The target is sporulation protein YabP from a Syntrophomonadaceae bacterium.

Target sequence: MQTHNLVLTNREFLEVSGVTYVSSFDDREVVLDTGQGSLHVIGEDLNISQLSLDQGNVVIQGKIMCMEYKATAKSMKGKGKSLVNRILK

Starting minibinder: SEEEYVEKALKILELLRNGEKVTVEPDGITVSEGGQSLSDVVLRVLNFLRREKVSIEDALEVAERVEEVLPDYRVKVVETESGKYRFEIEKVEN

Computed backbone of the complex, before any changes:
Amino acid sequence: MQTHNLVLTNREFLEVSGVTYVSSFDDREVVLDTGQGSLHVIGEDLNISQLSLDQGNVVIQGKIMCMEYKATAKSMKGKGKSLVNRILK
Amino acid sequence: SEEEYVEKALKILELLRNGEKVTVEPDGITVSEGGQSLSDVVLRVLNFLRREKVSIEDALEVAERVEEVLPDYRVKVVETESGKYRFEIEKVEN
């Protein structure tokens, strides 16, 4: 199991590990699926500057304003093991 | 130019469709030899097109070709402002 880490430098450079999937991106929001939930990165002039899903690494550059974890929307097919959801409530 | 970027993106996707192993450089369209994963190549291409503000119509064409290379995914182009859009990539459960 890969460890999920965030390293934010000057609110301009965000290094993310433990990324399994990139589900959405534009210049104001990048959404990354991780083992710890769906990470929503909100900002301005966002760009994915490095990407290796084989190694689970993503680097986002831009003006980082908000980082928010939301529950993964993969609910209907994986509902048998939802202990994480109960903990998050 | 925008037309040249789209043509290069489509050529990269054609290489992937034919099973070729390529690496797309950080600029999003320059190709070199390598074993970069299909997902990484596709994401670099899509990110490049978005950054370069390729038209929504052309982005839709590229997204359709991406779905041919990655049939387990659905790629949507969603207009966010006049002339701006985002890619939404959804894994299709079957």

All structures and binding effects described here are computed predictions, not measurements.

The first round tries E93R. Glu93, in a loop at the binder's C-terminus, only grazes target Lys74. Predicted affinity falls, and the starting design remains the baseline. The variant has no reliable pose to inspect, but a positive charge beside a lysine may be unfavorable.

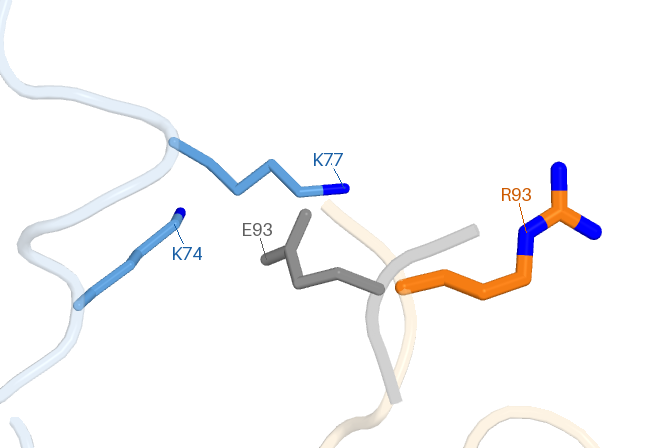
E93R on the baseline pose near target Lys74 and Lys77, with the old side chain gray, the new one orange and target residues blue. Here and below, any dashes link polar atoms that lie close in one sampled model; the discussion ignores those that don't recur across predictions.

R86W replaces an arginine on the binder's fourth strand that lies against target Asp26 and forms a salt bridge with it. The variant underperforms badly in silico. Its binding mode is uncertain, though tryptophan cannot supply that charge pairing, which is the likely cost.

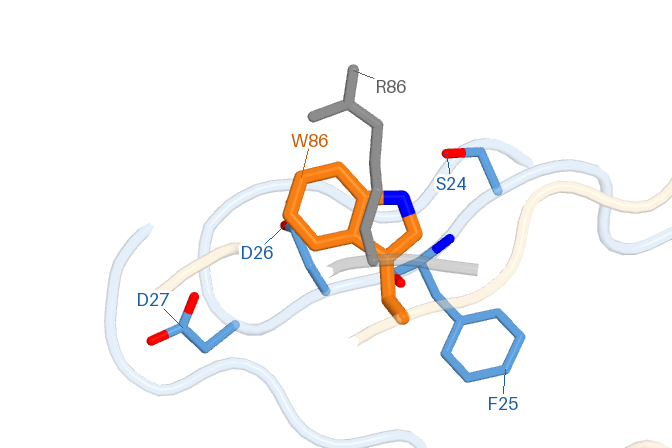
R86W overlaid on the baseline pose, with target Ser24, Phe25, Asp26 and Asp27.

Next door, F87D changes a binder residue that pairs backbone to backbone with target Phe25 and also rests against it. Predicted affinity falls steeply, and no dependable pose emerges. Aspartate keeps the same backbone groups, so the trouble is probably a charge where an aromatic ring suited the hydrophobic surroundings.

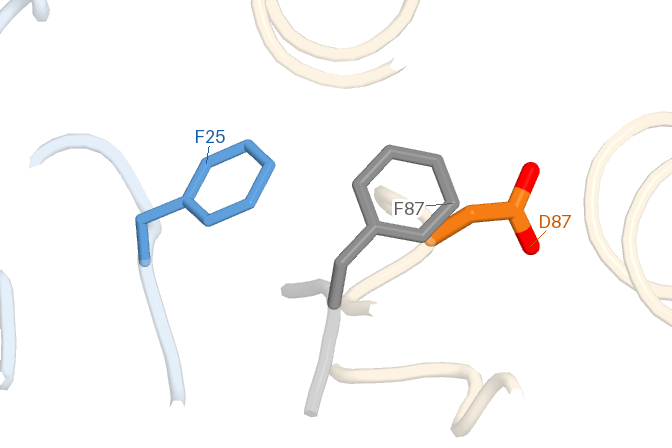
F87D placed on the baseline pose beside target Phe25.

R50N moves to the binder's second helix, where Arg50 lies across target Phe25 and Asp26 and hydrogen-bonds to the backbone of target Leu46. This mutation also underperforms by a wide margin in silico. The complex cannot be modelled with confidence, but asparagine is presumably too short to span those partners.

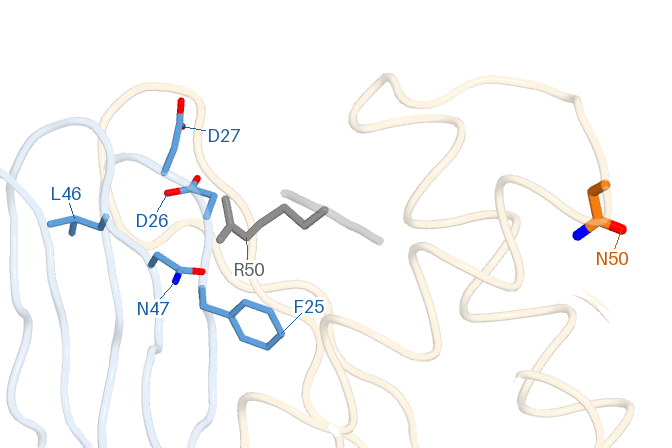
R50N superimposed on the baseline pose, with target Phe25, Asp26, Asp27, Leu46 and Asn47.

On the same helix, R44Y replaces an arginine that just brushes target Leu51. Predicted affinity rises, and this becomes the baseline. Tyr44 settles against target Gln50 and Leu51 and hydrogen-bonds to the Leu51 backbone, while binder Phe87 gains a backbone hydrogen bond to target Ser24. Tyrosine seems to suit this strand because it offers both a flat packing surface and a polar tip.

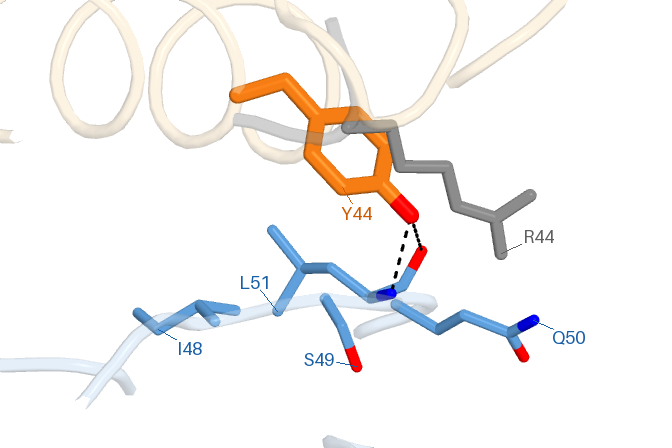
R44Y beside target Ile48, Ser49, Gln50 and Leu51.

K76S alters a residue on the binder's third strand that has no consistent contact with the target. Predicted affinity is essentially unchanged, so the baseline keeps lysine. Ser76 skims target Lys81, and binder Leu60 and Arg74 now touch target Val84 and Lys81, respectively. These contacts with the target's C-terminal stretch apparently add little.

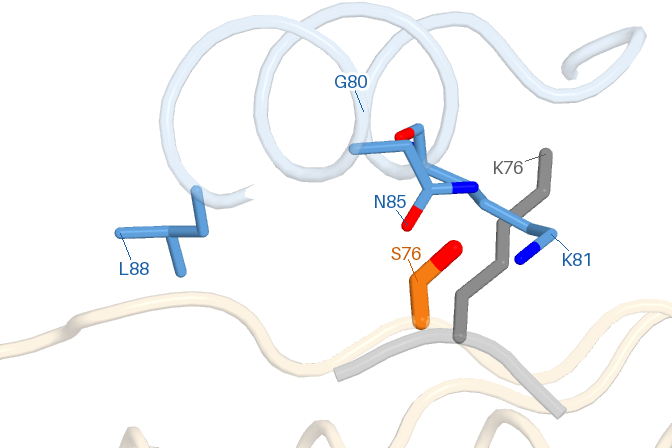
K76S with target Gly80, Lys81, Asn85 and Leu88.

N47Q lengthens binder Asn47, a second-helix residue that hydrogen-bonds to the target's own Asn47 and to the backbone of target Ile48. The variant underperforms in silico and is dropped. Gln47 keeps the Ile48 bond and presses against target Phe25, Asn47 and Ile48, but no longer hydrogen-bonds to Asn47. Binder Arg50 gains a salt bridge to target Asp27, and binder Phe87 loses its bond to Ser24. The extra methylene may fit this polar site less well.

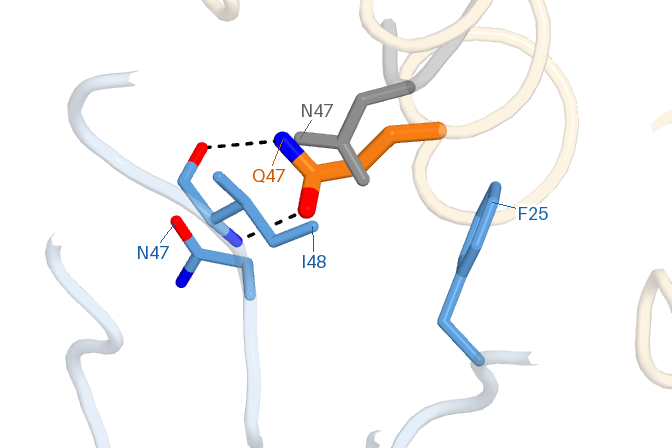
N47Q among target Phe25, Asn47 and Ile48.

E81D shortens an acidic residue in a binder loop that forms a salt bridge with target Arg28. Predicted affinity holds steady, and the baseline stays as it is. Asp81 makes the same bridge, suggesting that the loop accommodates either length.

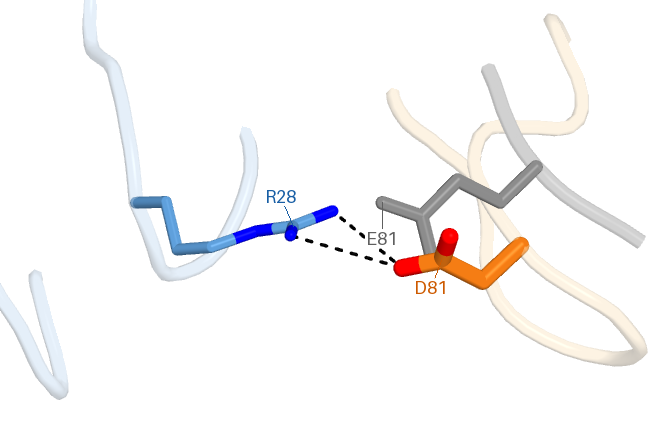
E81D next to target Arg28.

L43I concerns a leucine on the binder's second helix that nestles against target Val22, Leu51 and Leu53. The isoleucine version outperforms the baseline in silico and replaces it. Ile43 keeps Val22 and Leu51 but trades Leu53 for Phe25, and binder Asn47 also packs against that ring. Branching closer to the backbone probably matches this hydrophobic patch better.

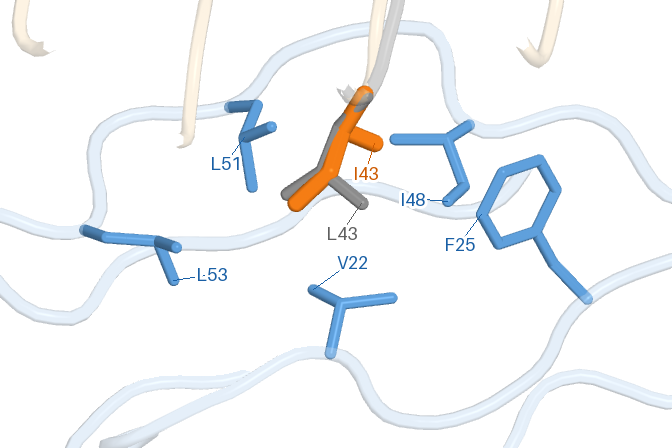
L43I with target Val22, Phe25, Ile48, Leu51 and Leu53.

Y85M changes a tyrosine on the binder's fourth strand that has only a glancing contact with target Asp26. Predicted affinity rises, and the mutation is carried forward. Met85 itself hardly reaches target Phe25 and Asp26, so direct contact does not explain the gain. Elsewhere, binder Arg50 adds a hydrogen bond to target Asn47 and binder Glu88 packs against Ser24, while binder Leu46 eases off Phe25 and Phe87 loses its Ser24 bond. The effect may be an indirect resettling of the interface.

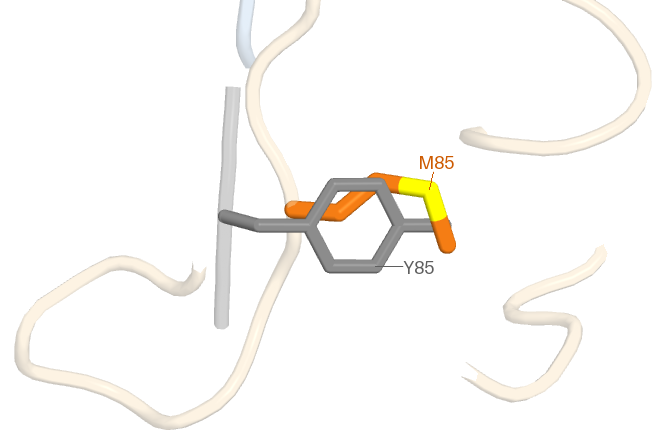
Y85M, with no target residue close enough to be drawn.

L46F enlarges binder Leu46, a second-helix residue now only lightly touching target Phe25. Predicted affinity drops sharply, and leucine stays. Phe46 does pack against Phe25, as does binder Ile89, but binder Arg50 loses its hydrogen bond to target Asn47 and binder Tyr73 leaves target Tyr21. The ring may crowd an already well-filled region and displace more useful contacts.

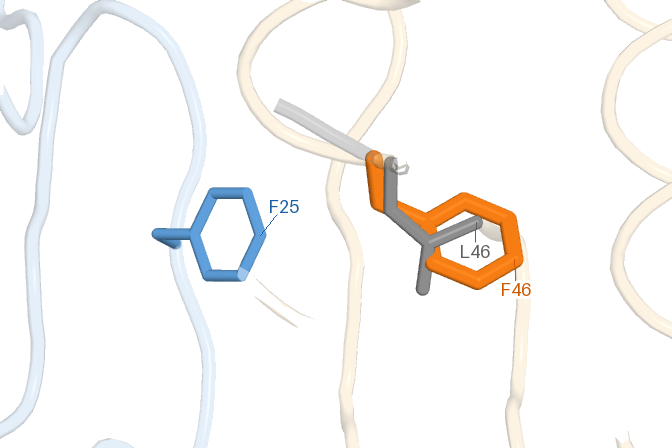
L46F beside target Phe25, with the previous binder laid onto the new pose.

D40Q replaces an aspartate on the binder's second helix that sits against target Leu51 and Ser52 and hydrogen-bonds to the Leu53 backbone. In silico it underperforms heavily and is not kept. The pose shifts, Gln40 merely brushes target Leu51 through Asp54, and binder Tyr44 loses contact with Gln50. A short carboxylate seems well placed to accept the backbone hydrogen bond, and removing its charge near target Asp54 does not make up for the loss.

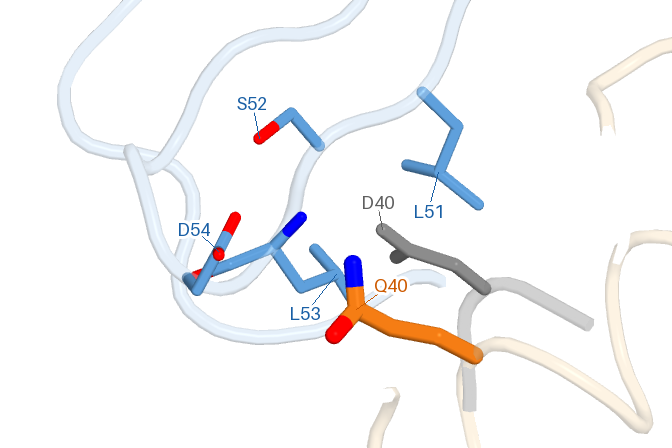
D40Q alongside target Leu51, Ser52, Leu53 and Asp54.

Back on the binder's fourth strand, E88N changes a glutamate resting on target Ser24. Predicted affinity falls, so the baseline retains Glu88. Asn88 hydrogen-bonds to Ser24, and binder Phe87 regains its backbone bond to the same serine. The contacts do not explain the decline, though asparagine is generally less comfortable in a strand.

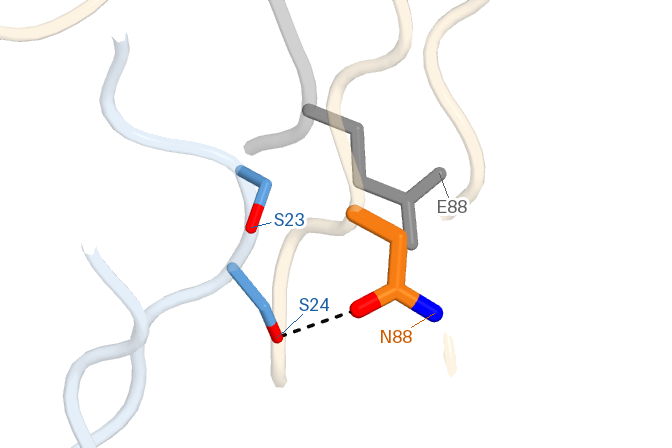
E88N facing target Ser23 and Ser24.

R51K exchanges one basic residue for another on the binder's second helix, where Arg51 makes only slight contact with target Asn47. The result is a large fall in predicted affinity, and arginine is retained. Lys51 packs against and hydrogen-bonds to target Asn47, but the pose shifts. Binder Leu46 and Ile89 meet Phe25, Arg50 bridges to Asp27, and Glu88 comes away from Ser24. The new arrangement may be less favorable overall, although no single contact accounts for so large a loss.

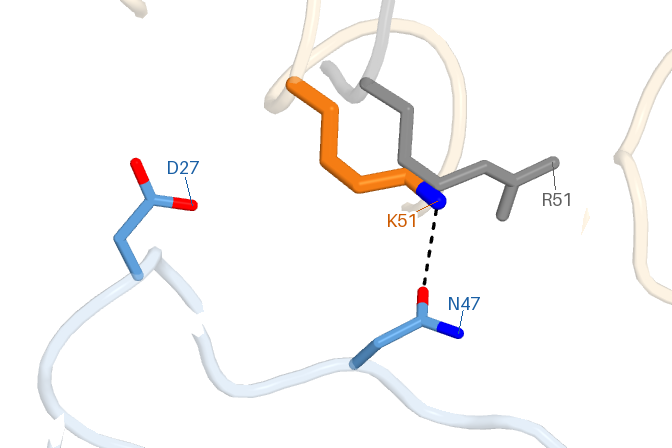
R51K near target Asp27 and Asn47.

S39L alters a serine early in the binder's second helix that scarcely reaches target Leu53. The variant outperforms the baseline in silico and takes its place. Leu39 packs against both Tyr21 and Leu53 of the target, probably covering hydrophobic surface that the small, polar serine left exposed.

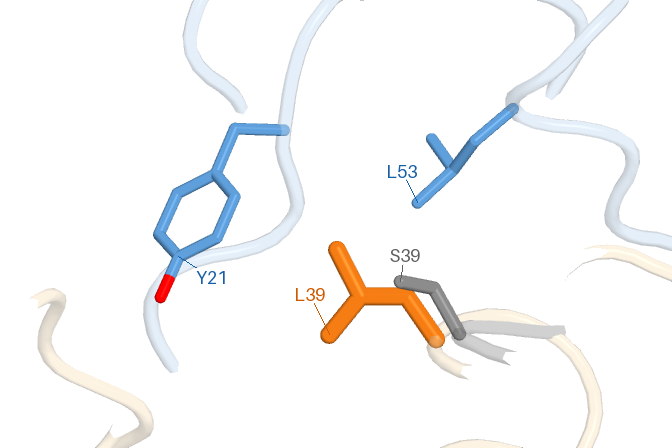
S39L with target Tyr21 and Leu53.

N47Q is then tried on this baseline, where binder Asn47 rests on target Phe25 and hydrogen-bonds to target Asn47 and the Ile48 backbone. Predicted affinity falls, this time steeply, and asparagine stays. Gln47 preserves those hydrogen bonds and packs against Asn47 and Ile48 instead of Phe25. Binder Pro26, Leu46 and Arg50 pick up contacts with target Ser49, Phe25 and Asp27, respectively, but Leu39 leaves Tyr21, Tyr44 leaves Gln50, and Arg50 loses its bond to target Asn47. Together, the glutamine rounds suggest that the longer side chain disturbs its neighbors, whichever bonds it makes itself.

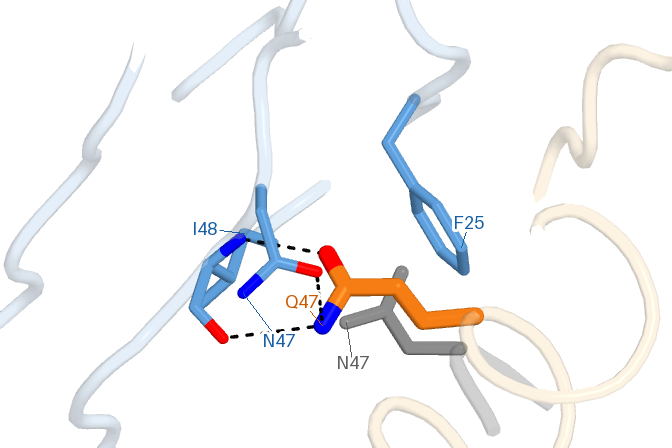
N47Q on the Leu39-containing design, with target Phe25, Asn47 and Ile48.

The best design overall carries S39L/L43I/R44Y/Y85M. It far outperforms the starting design in silico, and its interface is modelled with confidence.

Final sequence: SEEEYVEKALKILELLRNGEKVTVEPDGITVSEGGQSLLDVVIYVLNFLRREKVSIEDALEVAERVEEVLPDYRVKVVETESGKMRFEIEKVEN

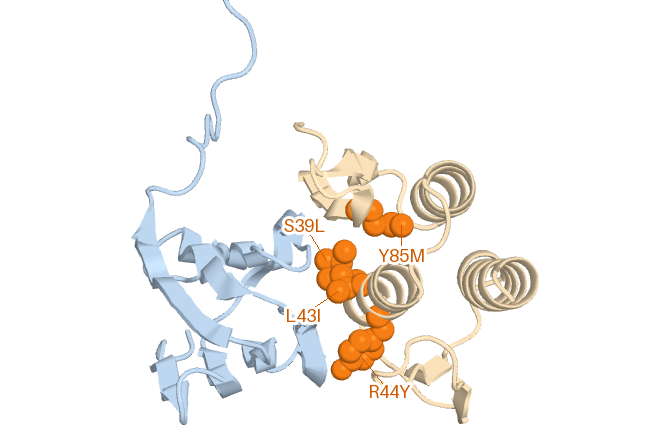
The final complex, with the target pale blue, the binder pale orange and side chains that differ from the start as orange spheres.

The predictions favor a binder that meets YabP with a strand and a helix. Binder residues 87, 89 and 90 make backbone hydrogen bonds along target Tyr21 to Phe25, with the Phe87 ring against Phe25 and Glu88 over Ser24. Binder Lys84 and Arg86 supply positive charge for target Asp26, Asp27 and Glu29. At the margin, methionine is preferred to tyrosine at binder position 85.

On the helix, the models favor leucine at 39 and isoleucine at 43 to cover target Tyr21, Val22, Phe25, Leu51 and Leu53, and tyrosine at 44 against Gln50 and Leu51. The target backbone at Leu53 and Ile48 is best served by short polar side chains, binder Asp40 and Asn47, while the long Arg50 reaches the backbone of target Leu46.

The predictions argue against lengthening binder residues 40 or 47, enlarging 46, putting a charge at 87, or giving up the arginines at 50, 51 and 86. Asparagine at 88 and arginine at 93 are also disfavored. An added contact is not enough on its own, since several variants gain one and still lose predicted affinity, often as neighboring contacts come apart.